# Designing against a Streptomyces hemerythrin domain protein

A lone phenylalanine sits among the small, polar and charged side chains of a mostly helical site on the hemerythrin domain-containing protein of Streptomyces armeniacus. Our binder, a 91-residue minibinder, faces this site with its third and fourth helices. Every structure and binding effect described here is computed, and none is measured.

Target sequence: MSGVRSVSRGAKGDTRQADIELLERVDALPRGDSSRRAYADAATVELVCHSVLETTYLHPAVRARVADADTIVARGADAHARIEALLEEWESRALDDPGFDRILDQLLQKVRRRLANQEEHLFHRLRNAYPAGTLNELGTAIRQARKQCMAQAYPSTPDVPAAPGLPASDDGLVSRTLTLFTELRPVRAERGRMS

Starting binder: MKIKKEEKEKLLEKYEKKIKKGLKKVKNKKNLKELAKYLIKELKKIKNPELRQEIIKKIVLLLRRAGRKNKKLKKEFYKAILKFLLLSKKE

Predicted complex (target, then binder):
Amino acid sequence: MSGVRSVSRGAKGDTRQADIELLERVDALPRGDSSRRAYADAATVELVCHSVLETTYLHPAVRARVADADTIVARGADAHARIEALLEEWESRALDDPGFDRILDQLLQKVRRRLANQEEHLFHRLRNAYPAGTLNELGTAIRQARKQCMAQAYPSTPDVPAAPGLPASDDGLVSRTLTLFTELRPVRAERGRMS
Amino acid sequence: MKIKKEEKEKLLEKYEKKIKKGLKKVKNKKNLKELAKYLIKELKKIKNPELRQEIIKKIVLLLRRAGRKNKKLKKEFYKAILKFLLLSKKE
């Protein structure tokens, strides 16, 4: 009982829910509220991070033991690519542009669909293919990698000391977040590190 | 780390030139997949882990730039980037 639930909770409760909640926060704020930009930026980093972490942690685990892994991986990669394209367009829109809210609606729709597909296919397969202890370790690694990404890409978090900002770049936030992963060490940035 | 700074920089410039040359030939999804396969094969030849990681970083950066300029293949470039990010984690 406990082991299978732990992986589901880890993947379900940490990265995916945070990105949906951030998108829903932007949607709930009045149009013209300047704080919408901060929530949109945080959502963008969360969504890019989600895509990379699924690809680098979950897809190898699926490929190792799941018979229909190629289908699951291809579906995930397609969803990631569609969301990335929307995020890049979204970050170029001013808050008062009607396109900003139109893209937000599209992001909500696609991210919710991705979550449903992950629950029904990706996580279901993983729970059947792996012992609980292994899934718990995987979830822990993903949470640590997400925490590192968020701390470095979005430096104004209350629980992390101010880090040097990302280098100046003519690339947008999506590009900067993607390239950040080429700098991060595998798995748990610092194994054994407490949060 | 165990390679001289000047030698490392020359190798990085050589690979950057190879990557850019290959990117100029990409006209469709098949060309991009062939380029990615070629680059993965080249990366396997590199024994020094620090150099391999620097080349992966260069590949990701150049694929990102190319994908932003190519609306037709933008999604395929993003999928290729994810493949190279996966490789960077297999050390």

Each design mutates the parent sequence, meaning the best binder so far, and is compared with it.

## Helix 4 and its neighbours

Does Q53R+L82R reduce how well the binder holds the target?

Prediction: Yes, the hold is greatly reduced. In the parent, Q53 on helix 3 grazes target T182, while L82 on helix 4 rests against target V52 and H80. The design has no reliable placement on the target. Putting a charge against valine is a plausible cost, though either mutation could be responsible.

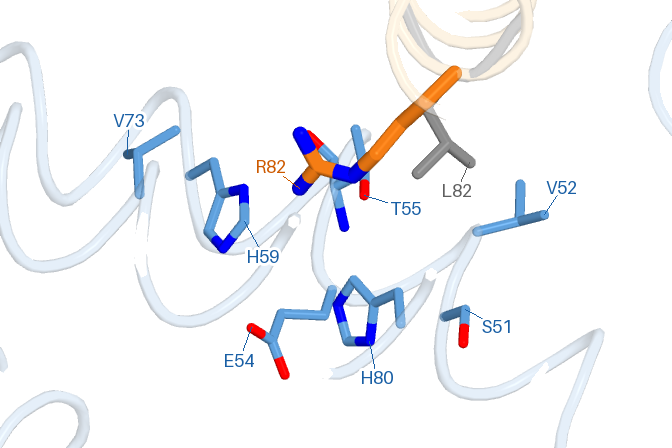
L82R overlaid on the parent pose near target V52 and H80, with the old side chain gray, the new one orange and target residues blue. Only one of the repeated predictions is pictured each time, with dashes for its possible hydrogen bonds; the discussion ignores those that don't recur across predictions.

Does K74V+L86V weaken the interaction?

Prediction: Yes, severely. Binder K74 lies against target A85 and forms a salt bridge with target E88, and binder L86 covers target T56. Valine is shorter than either and uncharged, so both contacts may suffer. No dependable complex emerges to check this.

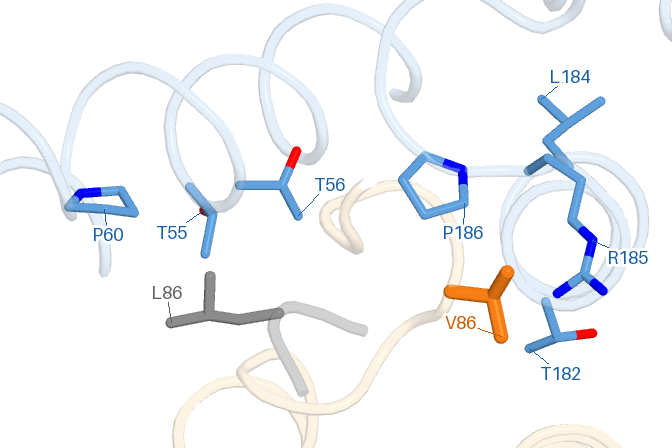
L86V overlaid on the parent pose near target T55, T56 and P60.

Should R64N+K89M be considered a downgrade?

Prediction: Yes, a large one. Binder R64 pairs with target E84 and E88, hydrogen bonds to target S175 and leans on target L178. Binder K89 hydrogen bonds to the target backbone at F181 and L184. Asparagine lacks arginine's reach and charge, and methionine cannot donate those bonds, which may explain why the docking becomes uncertain.

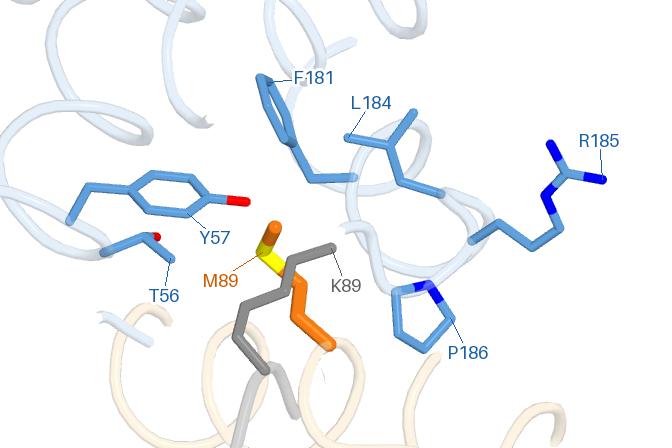
K89M beside target T56, F181, L184 and P186.

If we introduce L86I+S88D, does binding go down?

Prediction: Yes, it drops sharply, leaving no trustworthy pose. Isoleucine branches closer to the backbone than binder L86 and may fit target T56 differently. Aspartate adds charge where binder S88 skims the ring of target F181. The two effects cannot be separated.

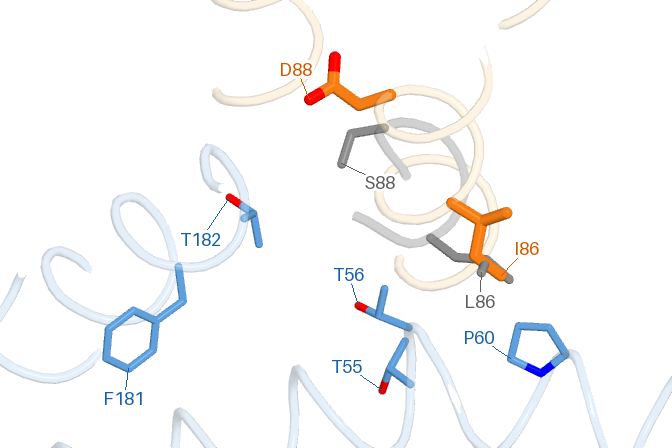
L86I+S88D near target T56, P60 and F181.

Does L85W+L86Y retain, exceed or fall short of the parent's binding?

Prediction: It falls far short. Binder L85 nestles against target V52 and F181, with its neighbour L86 on target T56. Large rings may crowd this patch, but the design's position is too uncertain to show a clash.

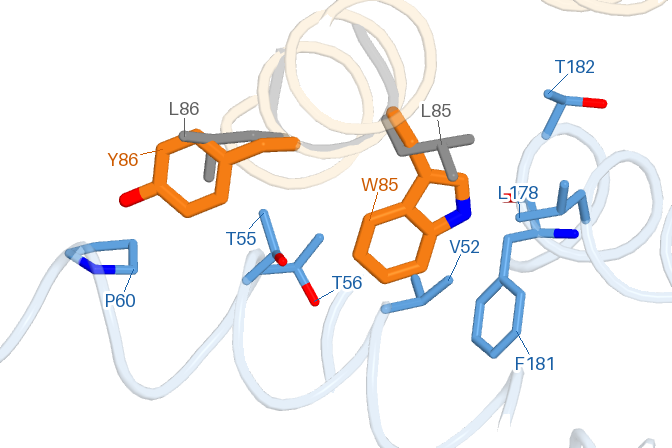
L85W+L86Y overlaid on the parent pose near target V52, T56 and F181.

Does K74E+Y78K raise, lower or preserve binding?

Prediction: It lowers binding greatly, and no clear binding mode remains. Glutamate replaces binder K74 beside target E88, presumably turning attraction into repulsion. Lysine also replaces binder Y78, whose broad ring spreads across target H80, A81, E84 and L178.

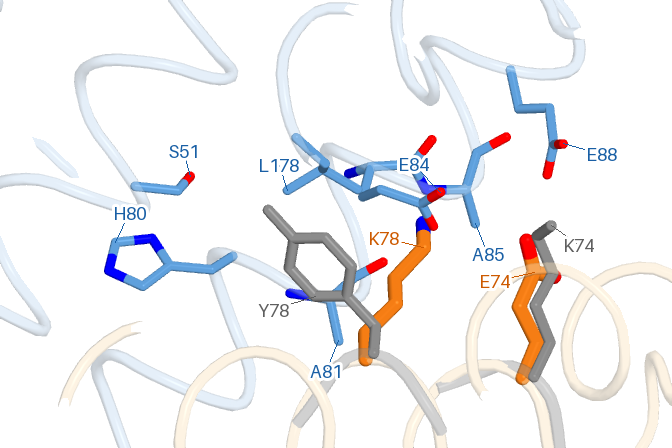
K74E+Y78K overlaid on the parent pose near target H80, E84, E88 and L178.

Does L82K+L85A loosen the binder's hold?

Prediction: Yes, drastically. Both binder leucines press on target V52, with L82 also reaching target H80 and L85 reaching target F181. One becomes charged and the other shrinks. Loss of this nonpolar cover could explain why the design finds no convincing seat.

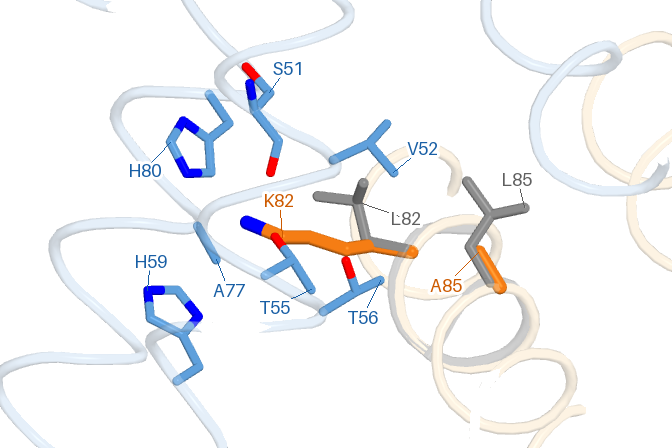
L82K+L85A overlaid on the parent pose near target V52, T55 and H80.

## The charged residues and nearby packing

Does R64H+R68H weaken the interaction?

Prediction: Yes, by a wide margin, with the pose left unresolved. These helix 3 arginines span an acidic patch: R64 pairs with target E84 and E88, and R68 with target E88 and D171. Histidine is shorter and mostly neutral at physiological pH, so it probably cannot sustain that network.

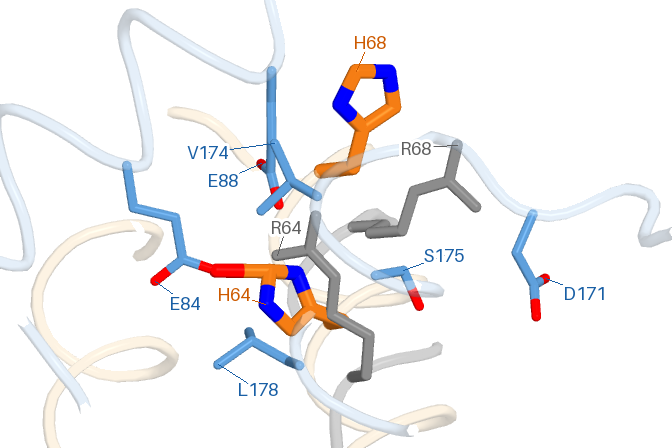
R64H+R68H facing target E84, E88, D171 and S175.

Is R68E+S88Q a downgrade?

Prediction: Yes, a steep one. Binder position 68 turns negative beside its former partners, target E88 and D171, while position 88 grows beside target F181. Repulsion is a natural suspect, but there is no reliable structure and the glutamine may contribute.

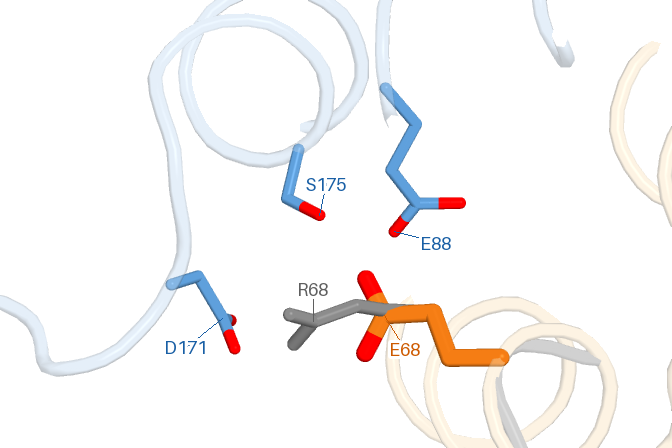
R68E overlaid on the parent pose near target E88, D171 and S175.

If we introduce K79M+L85I, does binding go down?

Prediction: Yes, it falls heavily, and the docking is again unclear. Binder K79 runs along target A77 and A81 and pairs with target D78. Methionine offers similar length without the charge, while isoleucine reshapes the side chain facing target V52 and F181. Staying hydrophobic at binder position 85 is not enough in this pair.

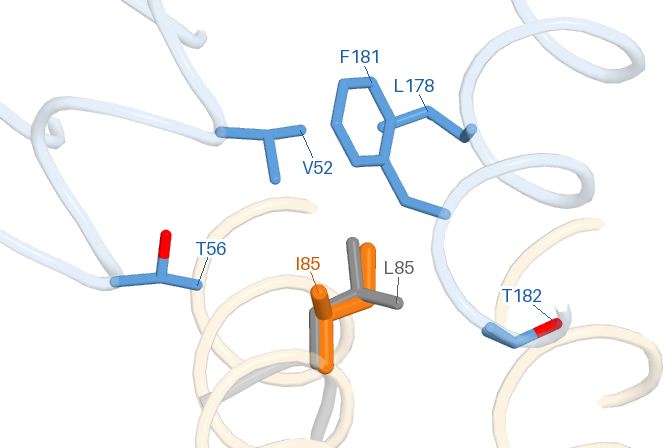
L85I beside target V52, L178 and F181.

Does R64L+L82A retain, exceed or fall short of the parent's binding?

Prediction: It falls far short, with no credible arrangement of the chains. Leucine could still meet target L178, but cannot supply binder R64's salt bridges or its hydrogen bond to target S175. Alanine probably leaves a gap where binder L82 meets target V52 and H80.

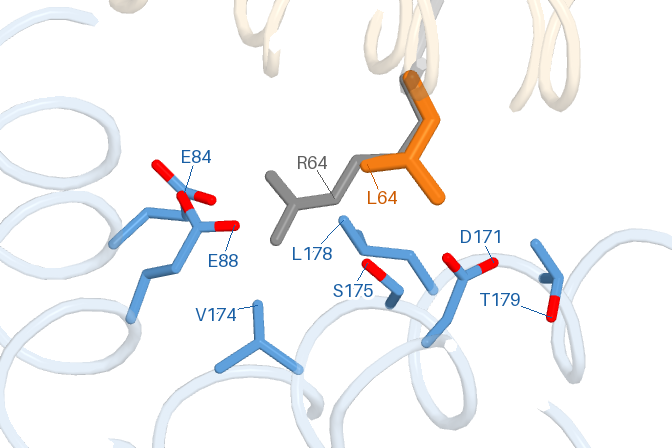
R64L overlaid on the parent pose near target E84, E88, S175 and L178.

Does K57I+K74W raise, lower or preserve binding?

Prediction: It lowers binding greatly. Binder K57 lies on target T182 and pairs with target E183, much as binder K74 pairs with target E88. Both replacements offer nonpolar surface but no charge, a trade that may account for the lack of a settled pose.

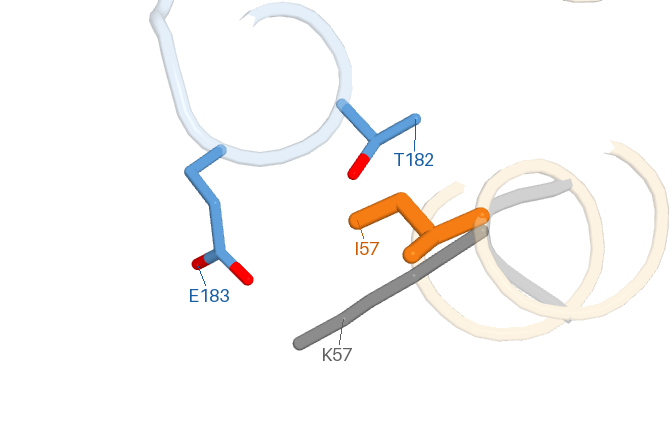
K57I overlaid on the parent pose beside target T182 and E183.

## The rim around target F181 and T182

Does S88A+E91Q reduce the binder's hold?

Prediction: No, the hold becomes firmer. Binder A88 brushes target F181 just as the serine does. At the binder's tail, Q91 lightly touches target R185, whereas E91 has no lasting partner. Binder K89 gains packing on target Y57 but loses target P186 and its backbone bonds to target F181 and L184.

These contacts do not explain the gain well. Alanine's preference for helices may help, though neither mutation is tested alone. Both enter the parent sequence.

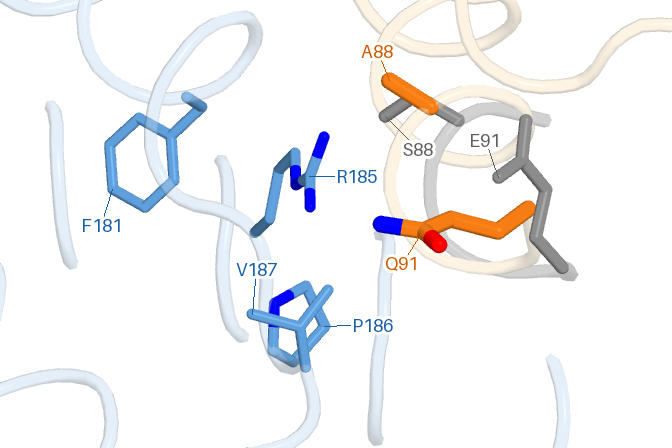
S88A+E91Q near target F181, R185 and P186.

Does I56L+F84I weaken the interaction?

Prediction: No, the interaction tightens. Binder I56 has no persistent target contact, but L56 rests on target T182. Further along helix 3, V60 gains target L178, and L61 gains target D171 and T179. Binder K75 is no longer close to the like charge of target R82, although binder K89 gives up its packing on target T56 and Y57.

Helix 3 seems to seat more fully. Binder position 84 makes no consistent target contact before or after, yet could act through the fold, so the credit stays with the pair. Both mutations are carried forward.

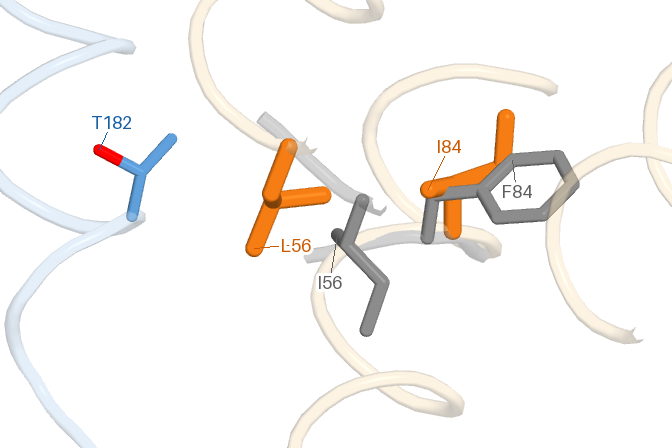
I56L+F84I, shown with target T182.

## The lysines of helix 4

Is K75S+K89M a downgrade from this parent?

Prediction: No, it is essentially a lateral move. Binder K75 lies against target A81 and R82, while serine only skims target A81. Methionine rests on target T56, which binder K89 now merely brushes, and binder V60 loses target L178. The gains and losses may cancel. The parent sequence is kept.

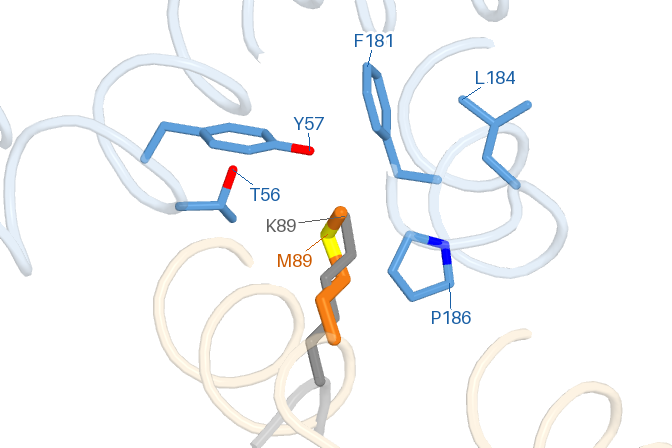
K89M near target T56, F181 and L184.

If we introduce K74L+K90A, does binding go down?

Prediction: Yes, it drops. In this parent, binder K74 forms a salt bridge with target E84 and lies against target A85 and E88. Leucine keeps only the contact with target A85, and binder K75 again approaches the positive target R82. Binder position 90 stays out of regular contact either way. The lost salt bridge is the likelier cause, consistent with every design that replaces K74, though K90A is not ruled out. Neither mutation is kept.

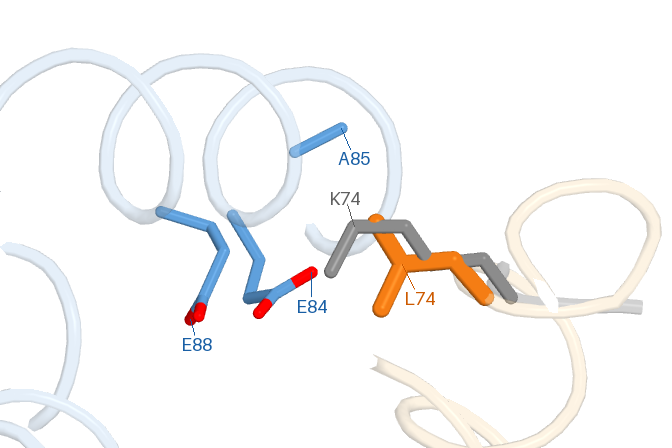
K74L beside target E84, A85 and E88.

Does I40L+K89M retain, exceed or fall short of the parent's binding?

Prediction: It falls short. Binder M89 again rests on target T56, while position 40, in helix 2, has no stable target contact with either side chain. Binder Q53 gains a hydrogen bond to the backbone of target T182, and binder K57 a salt bridge to target E183. However, binder V60 and R64 lose target L178, and binder R68 loses its hydrogen bond to target S175.

Since K89M also appears in a lateral move, I40L may be shifting helix 3 from within, but that remains an inference. The parent sequence stands.

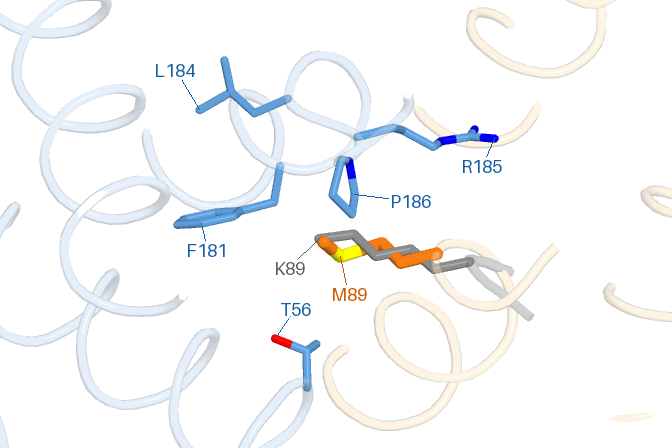
K89M near target T56, F181 and R185.

## What the target wants

The best design carries I56L+F84I+S88A+E91Q. Its modelled interface is confident, and it is predicted to bind far better than the starting binder.

Final binder: MKIKKEEKEKLLEKYEKKIKKGLKKVKNKKNLKELAKYLIKELKKIKNPELRQEILKKIVLLLRRAGRKNKKLKKEFYKAILKILLLAKKQ

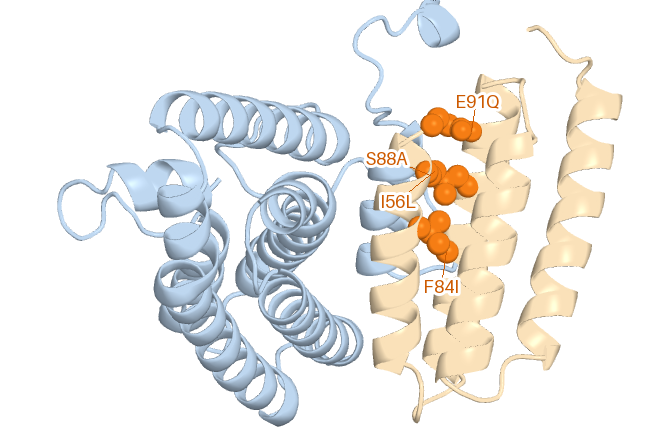
The final complex, with the target pale blue, the binder pale orange and the side chains that differ from the start as orange spheres.

Because the mutations come in pairs, single-position preferences are inferred. The predictions favor long, positive side chains facing the target's acids: binder R64 and R68 at target E84, E88 and D171, supported by binder R65 at target D171, K74 at target E84 and K79 at target D78.

They also favor an aromatic ring at binder position 78, over target H80, A81 and L178, and leucines at 82, 85 and 86, covering target V52, F181 and T56. On helix 3, binder L56, V60 and L61 supply medium-sized nonpolar contacts along target L178, T179 and T182. A small alanine at binder position 88 appears to suit the edge of target F181, while positions 75 and 89 tolerate at least one joint change.

The predictions advise against neutralizing or reversing the charges that face the target's acids, and against charging, shrinking, enlarging or rebranching the leucines at binder positions 82, 85 and 86.